Mutational analysis of a nanobody against a Providencia HTH protein

The target is an HTH cro/C1-type domain-containing protein from Providencia, possibly a single domain of it, with the sequence: MNDEKKLSNETLGKFIKAARLSLNITSTEMAKKASISESIYSKYEDGTLSIYIDHLVVFANILNIDLKTCFDVYISPEKYNS

The starting binder is a nanobody, numbered sequentially along its chain: QVQLVESGGGLVQAGGSLRLSCAASGFTLRKYHVAWYRQAPGKEREWVAAIIAGSDSTKYADSVKGRFTISRDNAKNTVYLQMNSLKPEDTAVYYCYVVSLREYWGQGTQVTVSA

Computed backbone of the complex, before any changes:
Amino acid sequence: MNDEKKLSNETLGKFIKAARLSLNITSTEMAKKASISESIYSKYEDGTLSIYIDHLVVFANILNIDLKTCFDVYISPEKYNS
Amino acid sequence: QVQLVESGGGLVQAGGSLRLSCAASGFTLRKYHVAWYRQAPGKEREWVAAIIAGSDSTKYADSVKGRFTISRDNAKNTVYLQMNSLKPEDTAVYYCYVVSLREYWGQGTQVTVSA
Repeated sequence: MNDEKKLSNETLGKFIKAARLSLNITSTEMAKKASISESIYSKYEDGTLSIYIDHLVVFANILNIDLKTCFDVYISPEKYNS
Repeated sequence: QVQLVESGGGLVQAGGSLRLSCAASGFTLRKYHVAWYRQAPGKEREWVAAIIAGSDSTKYADSVKGRFTISRDNAKNTVYLQMNSLKPEDTAVYYCYVVSLREYWGQGTQVTVSA
């Protein structure tokens, strides 16, 4: 994974984690809703695995986040890392 | 720079009401999820309520549903927690929490509910 992709994945993962914490949603619930293991979900949050689009749609729906915002975070992580 | 300032806490008799405020500077609150947490002495910090970014959609802990209402005034860049029918078990320090790529906590405001 190159440095640019790693930063994008990490920034999106942190953004999703922060959103679920504000809504008091557990990582277990996020994983269950996407029909993935907690191990896989943990890798999404720390950015070591790229999030499949189907799963991102599920997460955005749970978190009531505009999917466009998720893409902006991924595409322009420097704007969201301060 | 980012600042969150809570206010509106105090001493109130059981059955009474208080309105807490969380005023933000350095960013626009409407763009972020905003939550209230509370911490009673000897207990862990407990989530209370949240208002969802870009909307008026809200979520509440079961222990406060029907008694507390979270709202946002975009003109004042402030989130409120209206607390009605207060009980002694609501006694705690109440914290404003804003989520972005960084977590921001206010310093807290004390609410004390006497029997």

All structures and binding outcomes described here are computed predictions, not experimental measurements.

The first mutant carries H33N in CDR1, and of the two designs it is by far the better predicted binder. Histidine packs against target A19 and L23 and hydrogen-bonds to the backbone of L63. Asparagine gives up A19, keeps the other contacts and adds a hydrogen bond to target N64. Elsewhere, binder W47 gains packing on target S22, while binder V99 loses it on target A18. A compact amide probably suits the polar groups at this helix end, and H33N becomes the running best.

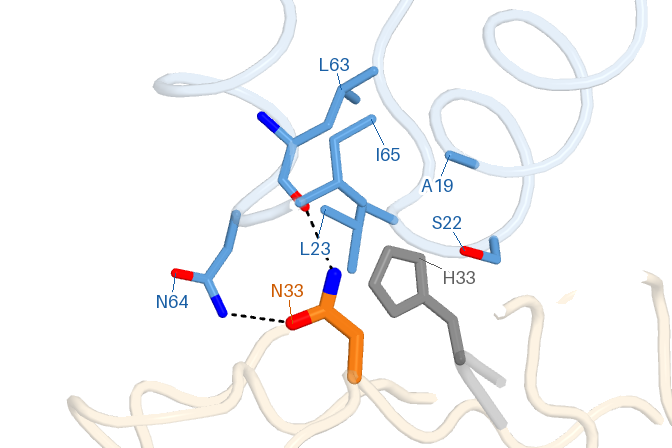
H33N is shown beside target A19, S22, L23, L63, N64 and I65, with the old side chain gray, the new one orange and target residues blue. In every panel, a dashed line is a polar contact in that particular model; the discussion ignores those that don't recur across predictions.

K59S, in CDR2, is expected to lower affinity for the target sharply. Lysine lies against target L23, which serine only grazes, and a new hydrogen bond from binder Y37 to the backbone of target S22 does not compensate. The position appears to need a long side chain to reach L23, so lysine stays.

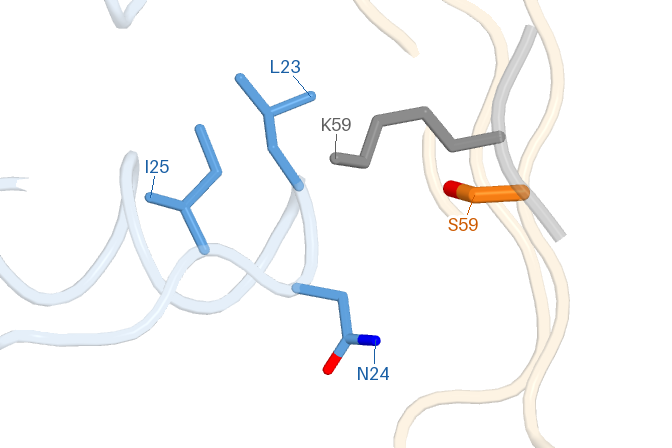
K59S is shown with target L23, N24 and I25.

With E103A in CDR3, the predicted association with the target improves. Glutamate only brushes target A18 and Y80, and alanine only A18, but their neighbours engage more closely. Binder Y97 gains a hydrogen bond to the backbone of target A18, V99 packs on A18 again, and L101 packs on target T69, although W47 loses its packing on target S22. Removing a charged side chain that contributes little may let the loop settle against the target. The running best is now H33N+E103A.

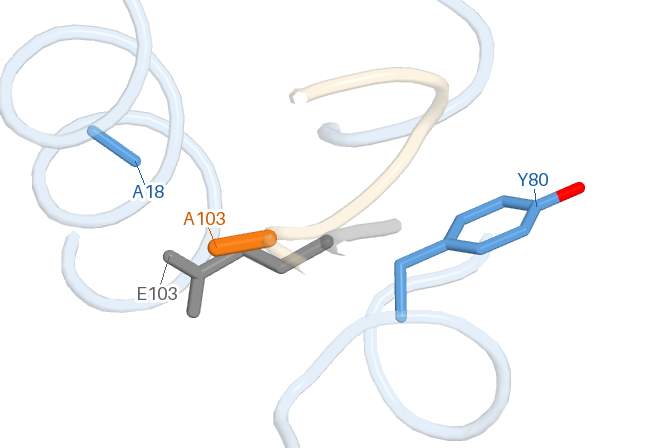
E103A is shown with target A18 and Y80.

R102E, also in CDR3, renders the binder less potent in the prediction. Arginine hydrogen-bonds to the backbone of target K79 and to the terminal S82, whereas glutamate makes only glancing contact with Y80 and S82. Shorter reach or a negative charge near the end of the target chain could be responsible, and arginine is retained.

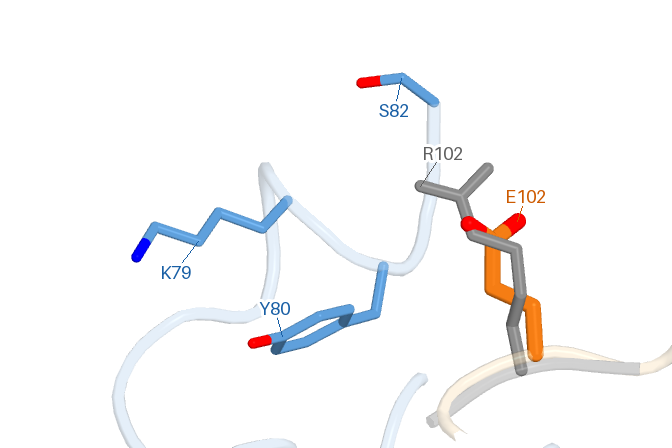
R102E is shown with target K79, Y80 and S82.

The R102S variant, set against the running best, is a much weaker predicted binder. It also forfeits the hydrogen bonds to target K79 and S82, and keeps just a faint contact with Y80. Since neutral serine fares even worse than glutamate, reach seems to matter here, and this mutation is also discarded.

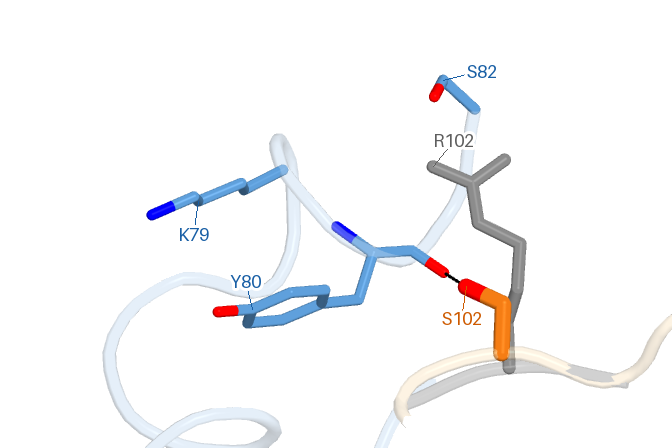
R102S is shown with target K79, Y80 and S82.

The binder with S100G in CDR3 is predicted to underperform the running best by a wide margin. Serine scarcely meets target F15 and T69, and glycine is similarly remote from F15 and Y80, so direct contacts explain little. Binder R102 does lose its hydrogen bond to the backbone of target K79. Glycine may loosen a loop shape that a side chain here helps to hold, and serine remains.

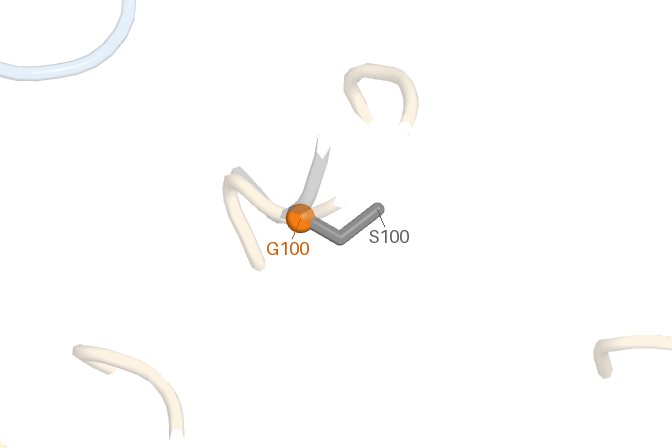
S100G is shown with no target residue close enough to be drawn.

Of the running best and the variant with L101G in CDR3, the better predicted binder is the variant. Leucine packs against target T69, V73 and Y80, while glycine barely reaches these residues and F15. Binder R102 also loses its hydrogen bond to the backbone of target K79. The contacts do not account for the gain, though glycine may relieve crowding or allow a more favorable turn. H33N+L101G+E103A becomes the running best.

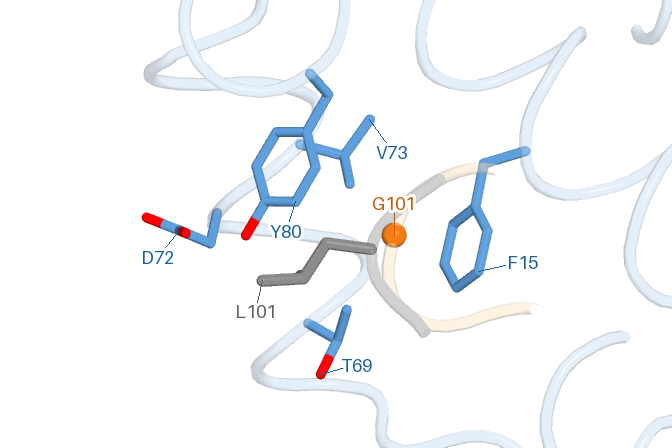
L101G is shown with target F15, T69, D72, V73 and Y80.

Y97K, in CDR3, is expected to leave affinity essentially intact. Tyrosine hydrogen-bonds to the backbone of target A18 and packs on S22. Lysine keeps the former interaction and hydrogen-bonds to S22 instead, while binder W47 and K59 gain packing on target S22 and L23, respectively. A long side chain tipped with a hydrogen-bond donor seems sufficient, but with no clear gain the running best keeps tyrosine.

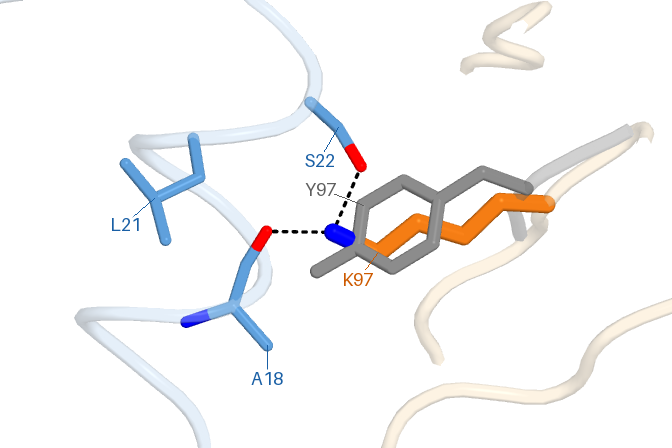
Y97K is shown with target A18, L21 and S22.

With N33L in CDR1, the modelled association deteriorates markedly. Leucine packs on target A19, L23 and I65, but cannot supply asparagine's hydrogen bonds to N64 and the backbone of L63. As the two side chains are similar in size, the site appears to value polar pairing above added hydrophobic contact. Asparagine is kept.

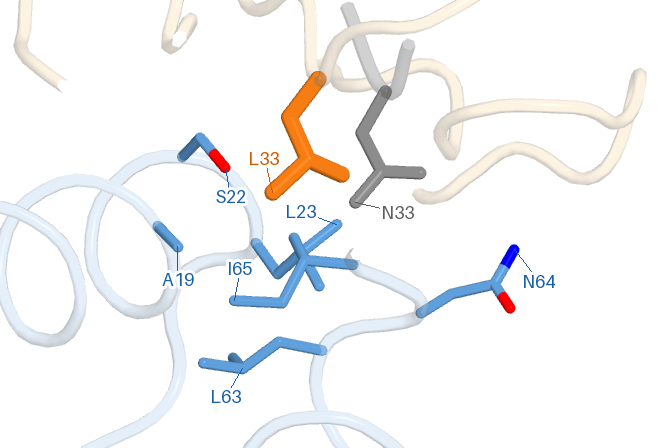
N33L is shown with target A19, S22, L23, L63, N64 and I65.

Y97W makes the binder less potent in the model. The hydrogen bond to the backbone of target A18 and the packing on S22 both disappear, and tryptophan finds no stable contact in their place. Its broad, rigid ring probably cannot position a donor as tyrosine and lysine do, and the mutation is dropped.

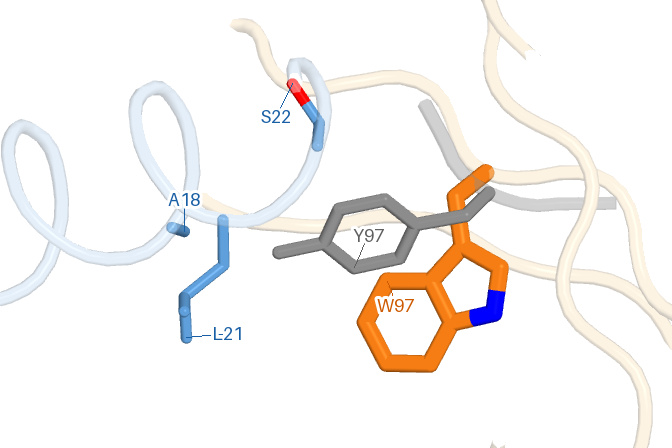
Y97W is shown with target A18, L21 and S22.

The R102M variant is predicted to bind about as well as the running best. With glycine now at binder position 101, R102 packs on target Y80 and hydrogen-bonds to S82. Methionine preserves only the packing, which suggests that a long side chain against Y80 matters more than the charge or the hydrogen bond. The running best is unchanged.

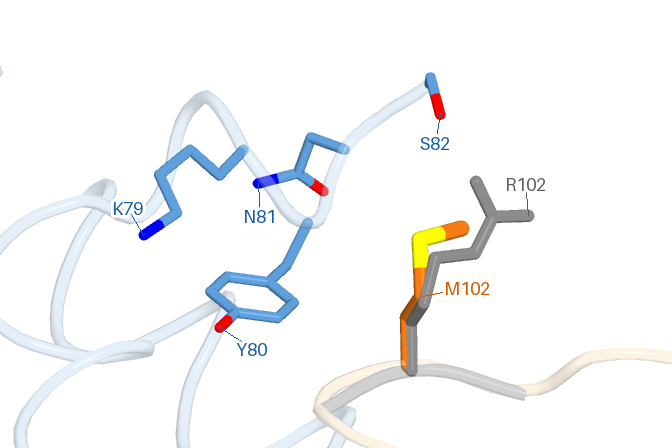
R102M is shown with target K79, Y80, N81 and S82.

The binder with V99Y in CDR3 falls far short of the running best in predicted binding. Valine packs against F15, A18 and A19 on a target helix, whereas the tyrosine mutant cannot be placed on the target with confidence. Its contacts are therefore unknown, but the ring is plausibly too large for this close hydrophobic fit. Valine stays.

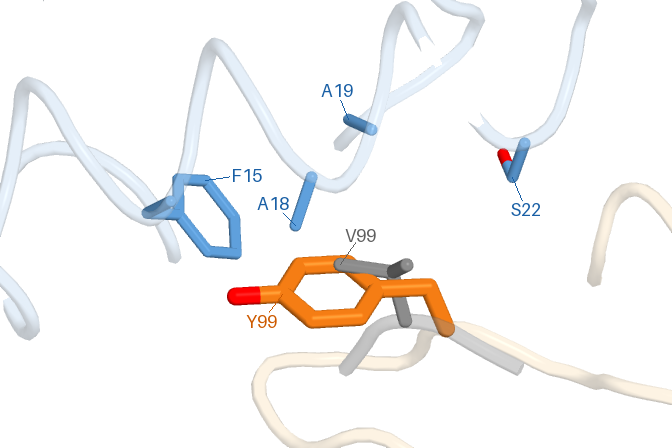
V99Y is shown with target F15, A18, A19 and S22.

Between the running best and the S100T variant, neither is clearly the better predicted binder. Serine lightly touches target F15 and Y80, and threonine adds only an equally light contact with T69. Taken with the glycine result, this suggests that a small hydroxyl-bearing residue supports the loop more than it grips the target. Serine is carried forward.

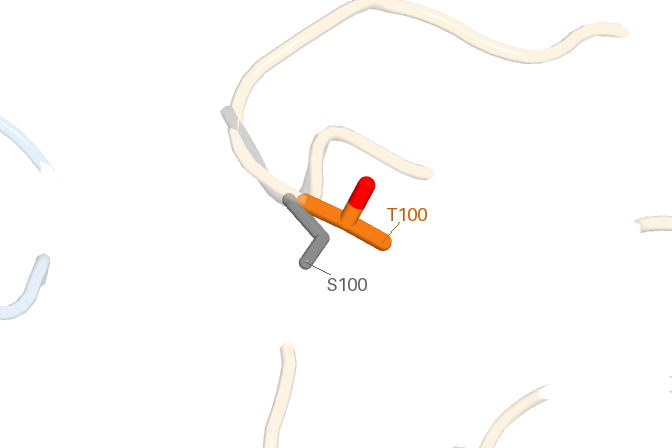
S100T appears without target residues, none being near enough to draw.

R102K is expected to leave affinity for the target about the same. Lysine loses arginine's hydrogen bond to target S82 but still packs on Y80. As with methionine, a long aliphatic stem appears to be enough, and the running best stands.

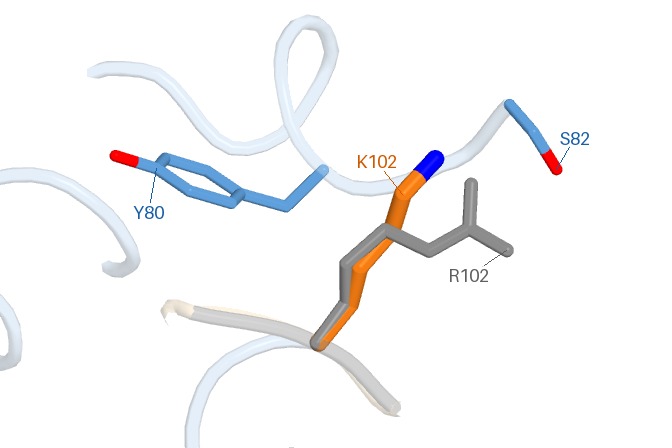
R102K is shown with target Y80 and S82.

With G101I, the computed association with the target weakens. Isoleucine packs on target Y80, where glycine only skims F15, T69, V73 and Y80. Both leucine and isoleucine thus make firmer contact than glycine yet fare worse, which points to a cost in bulk or backbone freedom at this position. Glycine is retained.

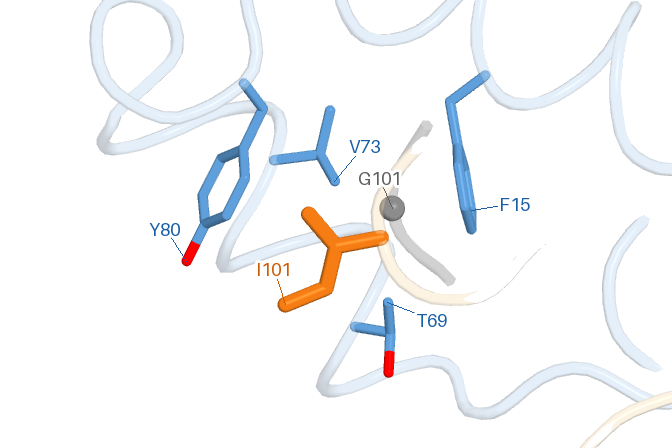
G101I is shown with target F15, T69, V73 and Y80.

R102Q leaves the binder neither more nor less potent in the prediction. Glutamine keeps the packing on target Y80 and exchanges the hydrogen bond to S82 for one to the backbone of N81. Its similarity in size to glutamate hints that negative charge hurt the R102E mutant, although that mutant still had leucine at position 101. Arginine remains in place.

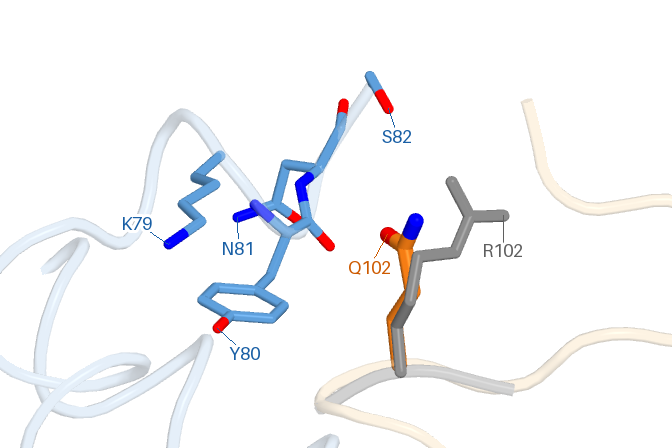
R102Q is shown with target K79, Y80, N81 and S82.

The best design overall is H33N+L101G+E103A, which has a confidently modelled interface and is predicted to bind far better than the starting nanobody. Its sequence is: QVQLVESGGGLVQAGGSLRLSCAASGFTLRKYNVAWYRQAPGKEREWVAAIIAGSDSTKYADSVKGRFTISRDNAKNTVYLQMNSLKPEDTAVYYCYVVSGRAYWGQGTQVTVSA

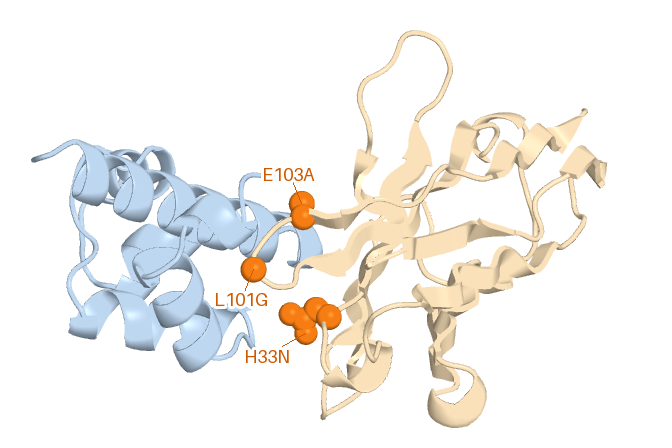
The final complex is shown with the target pale blue, the binder pale orange and the side chains that differ from the start as orange spheres.

The predictions favor a binder that covers the target helix from F15 to L23 and pairs with exposed backbone groups along it. Binder A35, Y37 and W47 contact target L21 to N24, and binder I52 and A53 meet target N64, though none of these positions is varied here. Among the tested binder positions, 33 is best filled by asparagine, which hydrogen-bonds to target L63 and N64, and 59 by lysine, which reaches the backbone of target L23. Position 97 suits tyrosine or lysine as a donor to the backbone of target A18, and 99 suits a compact hydrophobic residue against target F15, A18 and A19.

Further along CDR3, the predictions favor serine or threonine at 100, glycine at 101, a long neutral or positive side chain at 102 to lie on target Y80, and alanine over glutamate at 103. They disfavor leucine at 33, serine at 59, tryptophan at 97, tyrosine at 99, glycine at 100, bulky aliphatic residues at 101, and serine or glutamate at 102.